# Refining a minibinder against a PadR family regulator

The target is a PadR family transcriptional regulator from the Terrabacteria group. The site spans a helical surface, an adjoining loop and neighboring strands, and the binder is an 86-residue minibinder.

Target sequence: MISSDVIRGYNDTIILFLLLEKDSYGYEISKDIRTLTNEKYIIKETTLYSAFNRLIKNNYIHSYYKEGEFGKRRTYYTITSEGRKYYQEKCQEWFVTQEVINLFIKEGYNE

Starting binder: RRLTAAQRRRIRRKFAPAVRRLRRQGQLDDLRRAVRNGDLSLPPVFPDPDDRDEFYKDLFQLLSEFYPGEEIDDEDMAEGLAVLVQ

Computed backbone of the complex, before any changes:
């Protein structure tokens, strides 16, 4: 299980990644995060909906209703061009972060 | 932080149709048990995950109006759910 402190800055990026592949909805996104991480990360629903609100406010995603069978309604999310750009910027930020942190964290140091 | 009496009344009014539907479907006791146990995933209350997502989204959105500019956490959601089952 990954620490929530460690992942906190990257929830938006993780969600945007999933939306690059397809439009999706809350339950599916939560399930996909759990599945892709082999249950190492189980995102809390409050964290997920907070991220959706933030991403919508920043115009990185839009929401829409998809009317399905028997009149059921589901809220779908779709990534915008601004969201795609932001995702790329966060990917670059992550690589720099790794480079900096790796100067100070060494496997087996002090063993 | 906790909900005011006015905010609790607004939650009850907004969700009265949903609560009536859960009662008709025999699922209101499942909601009470989930709230009592702190199970915010609500799996026995909503066998259809689409219904769960829309219910959760609506409550989250209403709570967000009460605390503008703030993130809603699990404790806020638990408090909102507790209003619906009291």
């Amino acid at each position: 299980m990954i620490s929530s402190d460690v992942i906190r800055g990257y929830n938006d990026t993780i969600i945007l990644f999933l939306l690059l592949e397809k439009d999706s909805y809350g339950y599916e996104i939560s399930k996909d995060i759990r599945t892709l991480t082999n249950e190492k990360y189980i995102i809390k629903e409050t964290t997920l909906y907070s991220a959706f609100n933030r991403l919508i406010k920043n115009n990185y995603i839009h929401s829409y209703y998809k009317e399905g069978e028997f009149g059921k309604r589901r809220t779908y999310y779709t990534i915008t061009s601004e969201g795609r750009k932001y995702y790329q910027e966060k990917c670059q930020e992550w690589f720099v972060t790794q480079e900096v942190i790796n100067l100070f964290i060494k496997e087996g140091y002090n063993e | 932080r906790r909900l005011t009496a006015a905010q609790r009344r607004r939650i009850r009014r907004k969700f009265a149709p949903a609560v009536r539907r859960l009662r008709r479907q025999g699922q209101l006791d499942d909601l009470r048990r989930a709230v009592r146990n702190g199970d915010l995933s609500l799996p026995p209350v909503f066998p259809d995950p689409d219904d769960r997502d829309e219910f959760y989204k609506d409550l989250f959105q209403l709570l967000s109006e009460f605390y503008p500019g703030e993130e809603i956490d699990d404790e806020d959601m638990a408090e909102g759910l507790a209003v619906l089952v009291q």

Initially, the binder's third helix lies against target Tyr27, Tyr49 and Thr75, while its fourth reaches Thr46. Binder Asp48 and Asp50 pair with target Lys72 and Arg74. All structures and binding effects here are computed, not measured.

Each mutant is built on the current lead, the best design so far, and compared with it. Because substitutions come in groups, explanations for individual residues are inferences.

## F60T/Q61R/I72V

With F60T/Q61R/I72V, predicted binding is essentially unchanged. In helix 3, Thr60 keeps the phenylalanine's packing against target Tyr49 and Asn53 but loses Ser50, which the backbone of binder Val72 now hydrogen-bonds. Binder Arg61 finds no lasting partner. The large ring at position 60 appears dispensable, but the starting design remains the current lead.

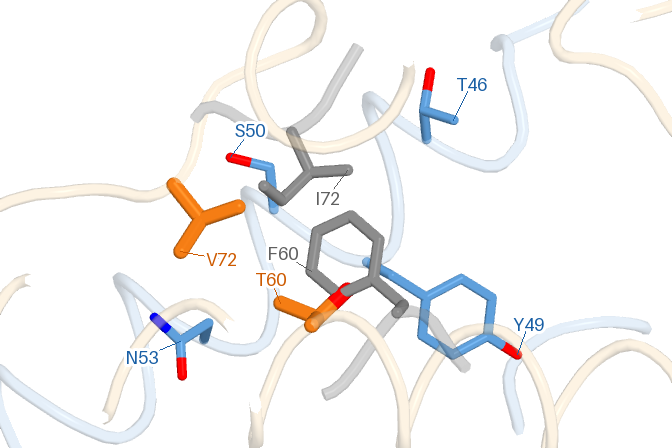
F60T and I72V near target Thr46, Tyr49, Ser50 and Asn53, with old side chains gray, new ones orange and target residues blue. Only one of the repeated predictions is pictured each time, with dashes for its possible hydrogen bonds; only those that persist from model to model count as bonds in the text.

## Y56F/K57Q/I72V

Y56F/K57Q/I72V is predicted to improve binding greatly. Without its hydroxyl, the helix 3 ring at position 56 packs against target Glu45 as well as Tyr49. Binder Gln57 hydrogen-bonds to target Tyr77, whereas the lysine rested on Thr75, and binder Val72 only grazes target Ser50.

The binder also shifts, bringing the backbone of its Gly38 and Leu40 into hydrogen bonds with target Glu45. The gain may reflect this new seating as much as any one side chain. This mutant becomes the current lead.

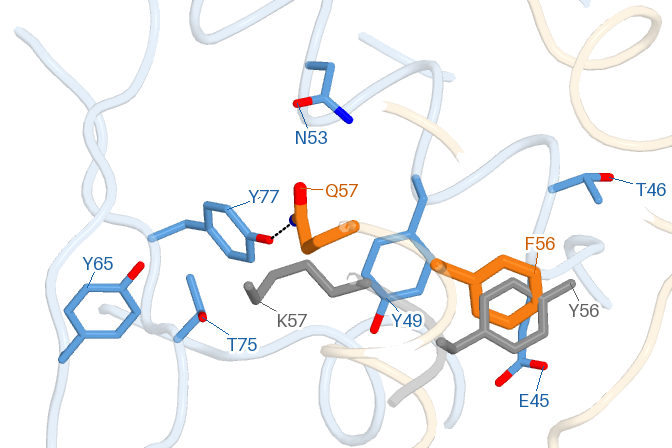
Y56F and K57Q among target Glu45, Tyr49, Thr75 and Tyr77.

## D50L/F56Y/D74I

Computed binding goes down sharply with D50L/F56Y/D74I, and the binder cannot be placed reliably. In the current lead, Asp50 forms a salt bridge with target Arg74, and Asp74 in helix 4 hydrogen-bonds to target Thr47. Hydrophobic side chains can do neither. Restoring the hydroxyl at position 56 may add to the cost.

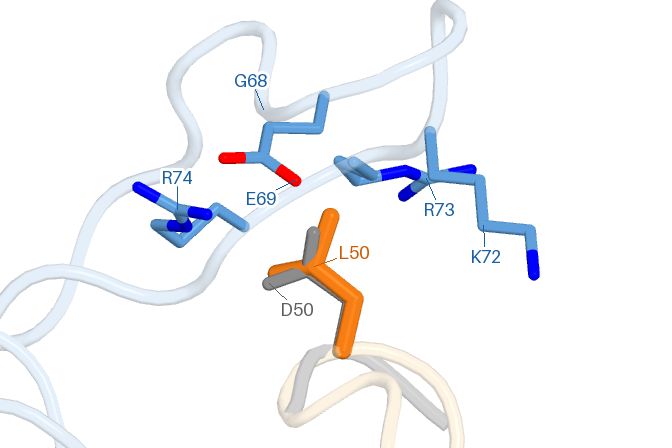
D50L laid onto the current lead's pose, near target Glu69, Lys72 and Arg74.

## S41R/F60T/D74R

S41R/F60T/D74R is predicted to destabilize the complex severely, leaving no dependable model of its contacts. F60T was tolerated earlier, so suspicion falls on the arginines. One replaces binder Asp74, the partner of target Thr47, with a long cation that target Lys44 may repel. The other adds bulk to the binder loop beside target Glu45.

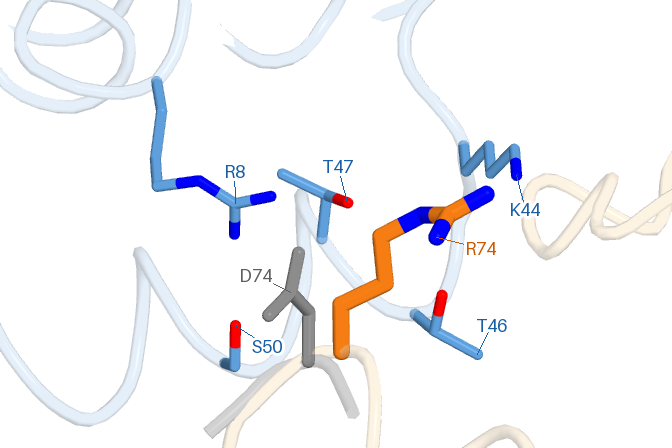
D74R superimposed on the current lead's pose, beside target Lys44, Thr46 and Thr47.

## N37W/D50Q/D74Y

For N37W/D50Q/D74Y, predicted binding is much weaker, and the binder's position is uncertain. Its Gln50 stays polar but lacks the charge to pair with target Arg74, while Tyr74 puts a ring where a small acid bonded to target Thr47. Trp37 enlarges a helix 2 residue that only brushed target Lys44. Losing both acids is a plausible cause.

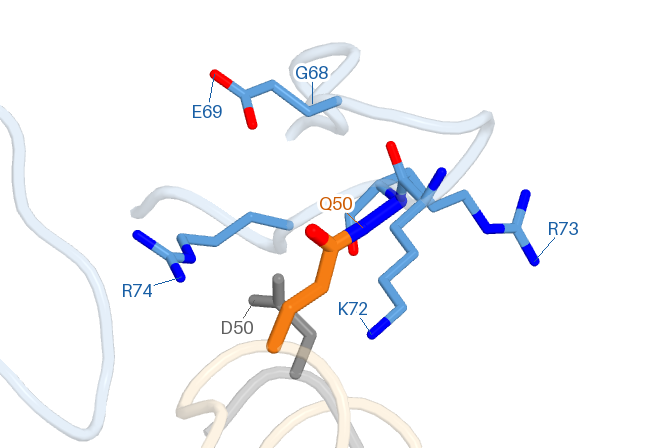
D50Q beside target Glu69, Lys72 and Arg74.

## L40Y/D53M/D73S

L40Y/D53M/D73S greatly reduces predicted binding. Asp53, in binder helix 3, hydrogen-bonds to target Tyr49 and Thr75; methionine trades these bonds for packing against target Gly26, Tyr27, Glu45 and Tyr49. The binder moves, its loop loses the backbone bonds to target Glu45, and neither its Tyr40 nor its Ser73 holds a contact. Broader packing apparently cannot make up for the lost hydrogen bonds.

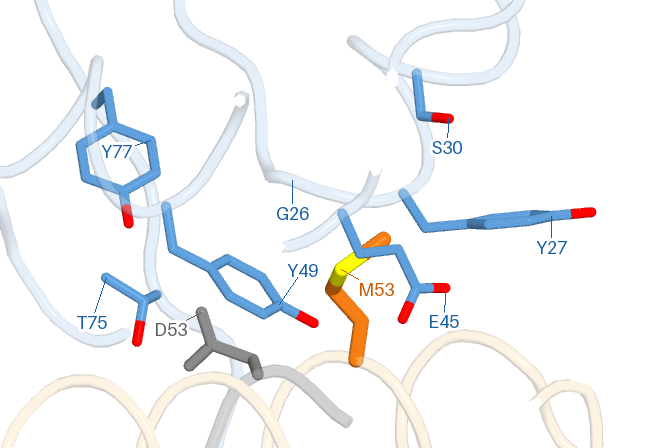
D53M surrounded by target Tyr27, Glu45, Tyr49 and Thr75.

## R52L/F56N/F60V

R52L/F56N/F60V is predicted to impair binding heavily, and no clear arrangement emerges. Helix 3 gives up two aromatic rings and the salt bridge from its Arg52 to target Glu45. F56N may be especially costly, since a small amide cannot cover target Glu45 and Tyr49 as phenylalanine does.

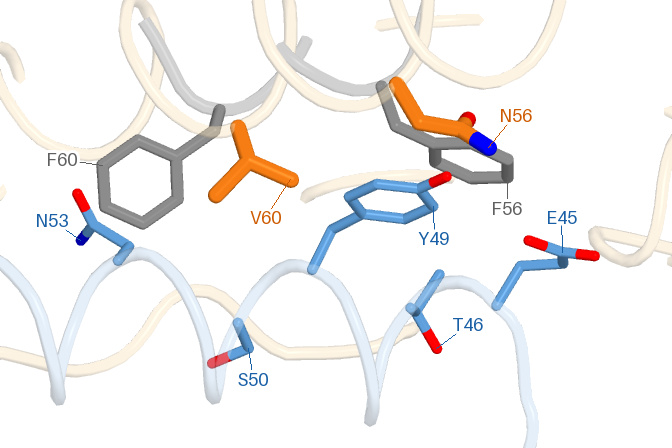
F56N and F60V facing target Glu45, Tyr49 and Asn53.

## S41G/Q57F/F60T

Predicted binding stays about level with S41G/Q57F/F60T. Binder Phe57 exchanges a hydrogen bond to target Tyr77 for packing on Thr75. Binder Thr60 still meets target Asn53, and Gly41, like the serine, hardly reaches target Glu45. Position 57 seems to accept either polar or aromatic contact, though these substitutions are not kept.

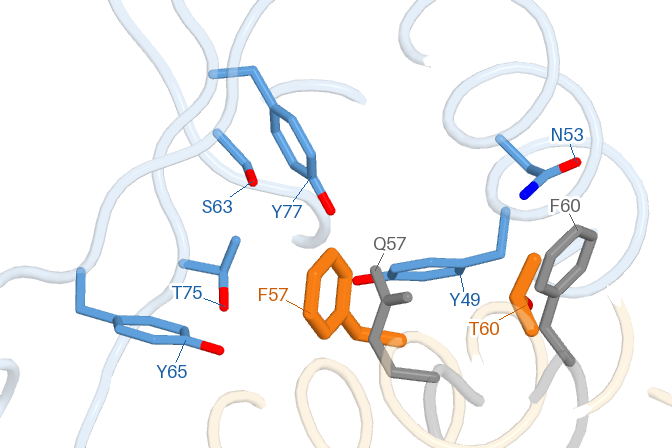
Q57F and F60T with target Asn53, Thr75 and Tyr77.

## G38M/D50M/R52K

With G38M/D50M/R52K, computed binding falls steeply and the modelled complex is unreliable. Binder Met50 cannot keep the salt bridge to target Arg74. Replacing Gly38 may restrict the binder loop where its backbone bonds to target Glu45, while Lys52 retains the charge that paired with that glutamate but shortens its reach.

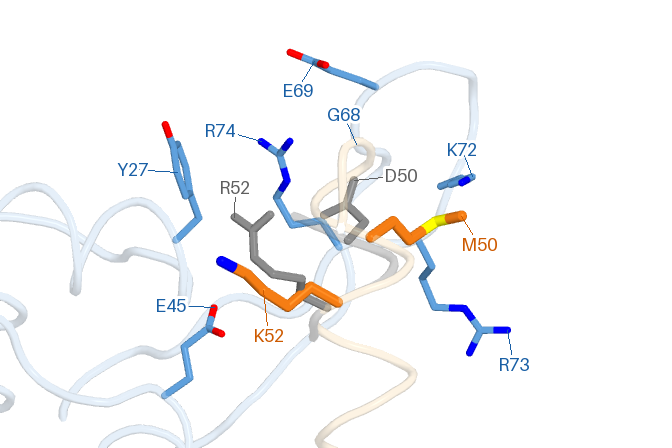
D50M and R52K placed on the current lead's pose, near target Glu45, Lys72 and Arg74.

## D48L/D53A/M77Y

Predicted binding is far weaker for D48L/D53A/M77Y, which has no well-defined placement. Binder Leu48 cannot form the loop's salt bridge to target Lys72, and Ala53 lacks the carboxylate that bonded to target Tyr49 and Thr75. These losses could mask any effect of M77Y, which alters a helix 4 residue resting on target Thr46.

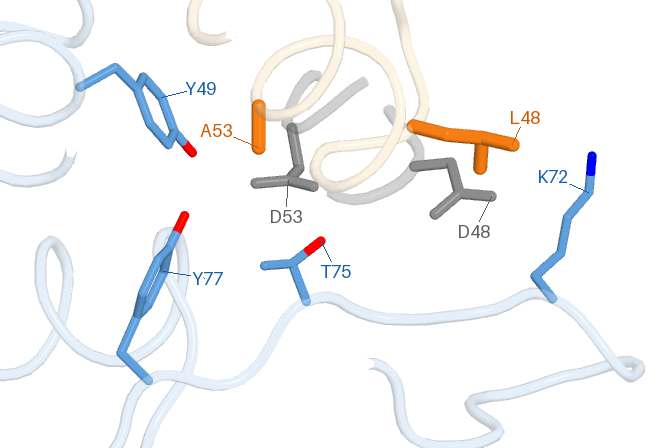
D53A and D48L near target Tyr49, Lys72 and Thr75.

## L40Y/D74I/L81I

L40Y/D74I/L81I is predicted to destabilize the complex greatly, and its contacts cannot be read with confidence. Binder Ile74 has no side-chain group to bond with target Thr47. Tyr40 enlarges the binder loop beside target Glu45, and Ile81 reshapes a helix 4 contact with target Thr46. Removal of Asp74 again accompanies a large loss.

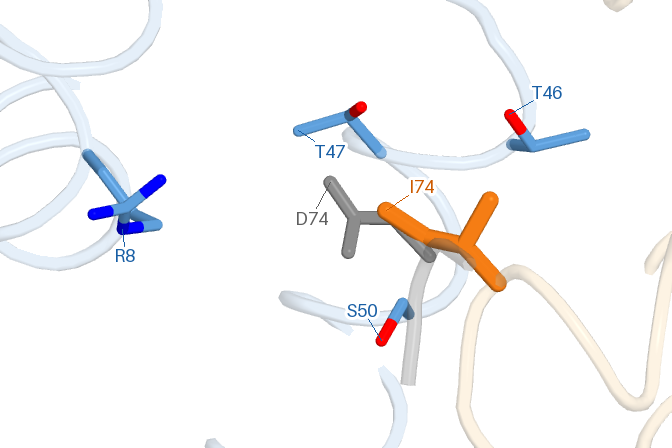
D74I next to target Thr46, Thr47 and Ser50.

## G38Y/R52L/F60L

G38Y/R52L/F60L leaves predicted binding about the same. Binder Leu52 replaces the salt bridge to target Glu45 with packing on Glu45 and Tyr49, suggesting that this charge pair is optional. Binder Tyr38 leans on target Lys44 as the loop's backbone bonds to Glu45 disappear, and Leu60 still meets target Asn53. Gains and losses may cancel, and the current lead stays.

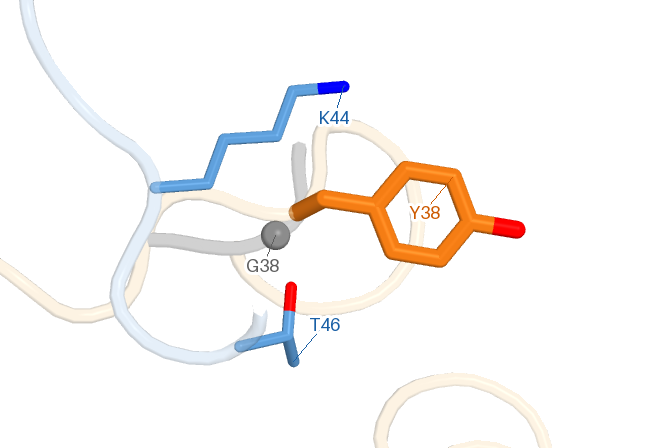
G38Y beside target Lys44 and Thr46.

## D53T/F56R/E75W

Computed binding drops a long way with D53T/F56R/E75W, and no convincing pose is found. Binder Thr53 probably cannot reproduce the aspartate's bonds to target Tyr49 and Thr75. Arg56 puts a flexible cation where the binder had a flat ring, and nearby target Glu45 does not rescue the mutant. Binder Glu75 had only marginal contact with target Arg8, so the tryptophan's role is unclear.

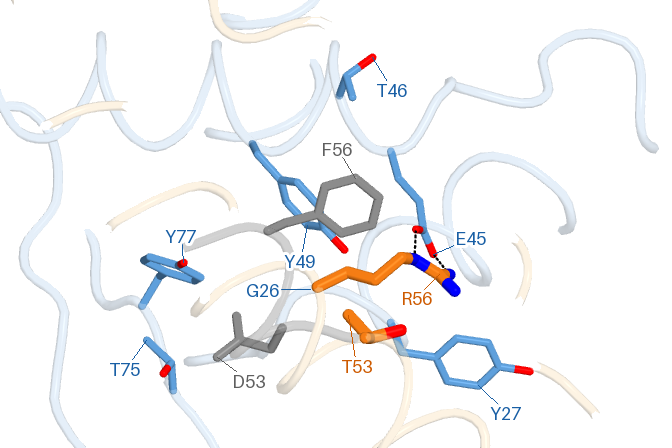
D53T and F56R among target Tyr27, Glu45, Tyr49 and Thr75.

## S41F/R52L/M77Y

S41F/R52L/M77Y is predicted to stabilize the complex. Where serine made little contact, Phe41 extends from the binder loop onto target Ser30, Lys31, Arg34 and Ile42, and the loop rearranges its backbone bonds to Glu45. Binder Leu52 packs against target Tyr27 and Glu45. Binder Tyr77 keeps the methionine's contact with target Thr46, adds Tyr49 and Ser50, and hydrogen-bonds to Asn53.

Covering more surface while retaining the binder's aspartates probably explains the gain. R52L and M77Y each appeared in a much weaker mutant, a reminder that a group's result need not apply to each member. This mutant becomes the current lead.

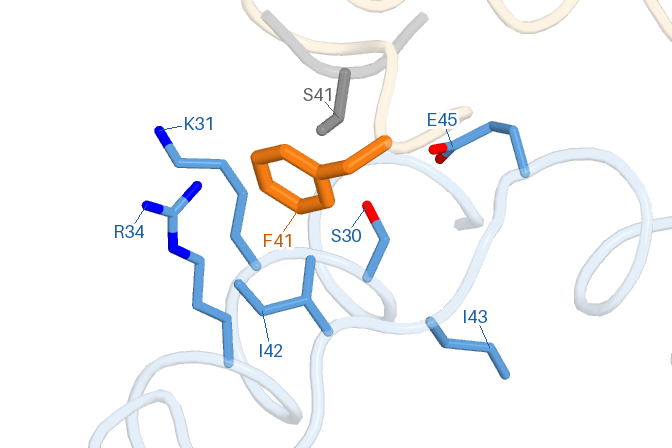
S41F near target Ser30, Lys31, Arg34 and Ile42, with the old binder laid onto the new pose.

## F41S/F56N/Q57R

With F41S/F56N/Q57R, predicted binding is strongly reduced. Binder Ser41 loses the ring's contacts, and the loop releases target Glu45 as the pose shifts. Binder Asn56 bonds to target Glu45 and still touches Tyr49, but no longer Thr46. Binder Arg57 bonds to target Tyr65 and Thr75 instead of Tyr77. The new polar contacts seem a poor exchange for two aromatic rings.

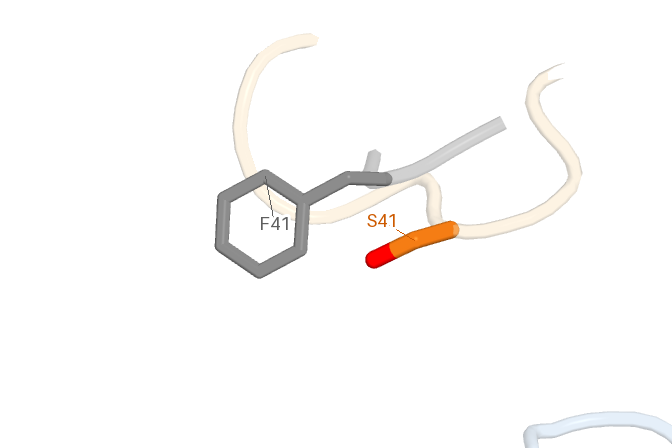
F41S with the old binder laid onto the new pose and no target residue close enough to draw.

## F46Y/L52Q/D53N

F46Y/L52Q/D53N is predicted to impair binding severely, leaving the interface unresolved. Binder Gln52 makes the contact with target Tyr27 and Glu45 more polar, and Tyr46 adds a hydroxyl to a loop residue whose backbone bonded to target Tyr27. Binder Asn53 preserves size but loses the charge and one acceptor oxygen, which may matter for bonding to both target Tyr49 and Thr75.

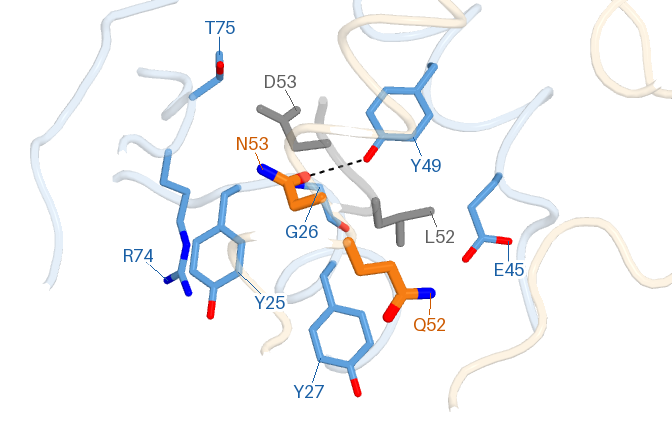
D53N and L52Q near target Tyr27, Glu45, Tyr49 and Thr75.

## A34S/F60T/S64N

Computed binding goes up with A34S/F60T/S64N. In helix 3, Asn64 hydrogen-bonds to target Asn53 and Lys57, where the shorter serine had no stable partner, and Thr60 maintains the packing on target Asn53. Ser34, in helix 2, has no direct contact to explain an effect. Elsewhere, binder Leu42 gains target Tyr27, while binder Phe41 leaves target Ser30.

Since F60T appeared in two neutral mutants, Asn64 is the likeliest contributor, though it is not tested alone. All three substitutions are kept.

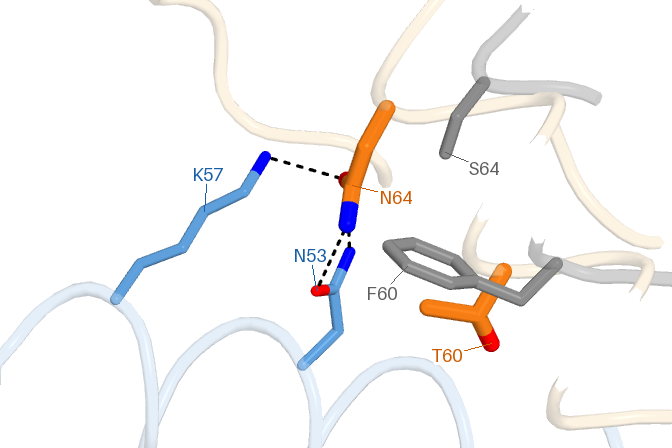
F60T and S64N beside target Asn53 and Lys57.

## The resulting design

The A34S/F60T/S64N mutant is the best overall, with far stronger predicted binding than the start. It also carries Y56F/K57Q/I72V and S41F/R52L/M77Y.

Final binder: RRLTAAQRRRIRRKFAPAVRRLRRQGQLDDLRRSVRNGDLFLPPVFPDPDDLDEFFQDLTQLLNEFYPGEEVDDEDYAEGLAVLVQ

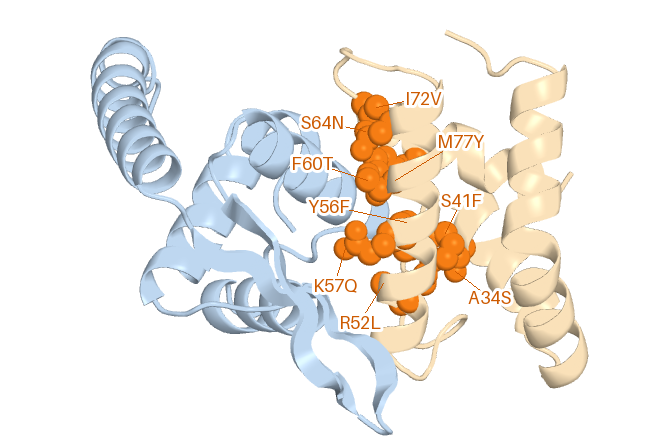
The final complex, with the target pale blue, the binder pale orange and side chains that differ from the start as orange spheres.

## What this target wants from a binder

The predictions favor short acidic side chains at three binder positions: Asp50 for target Arg74, Asp53 for target Tyr49 and Thr75, and Asp74 for target Thr47. Every mutant replacing one of them fares much worse, although always alongside other substitutions. Binder Asp48 and Asp51 add salt bridges to target Lys72.

Around target Glu45, Thr46 and Tyr49, the predictions favor hydrophobic and aromatic packing, supplied by binder Leu52, Phe56 and Tyr77. The binder loop adds backbone hydrogen bonds to target Glu45, against which its Phe41 finally rests. Toward the edge, amides fit well: binder Gln57 reaches target Tyr77, and binder Asn64 reaches target Asn53 and Lys57. Binder position 60 is permissive, accepting phenylalanine, leucine or threonine.

The changes to avoid are trading the aspartates for hydrophobic, neutral or positive residues, and making position 56 more polar. Predicted binding improves when new contacts are added around these anchors while the acids stay in place.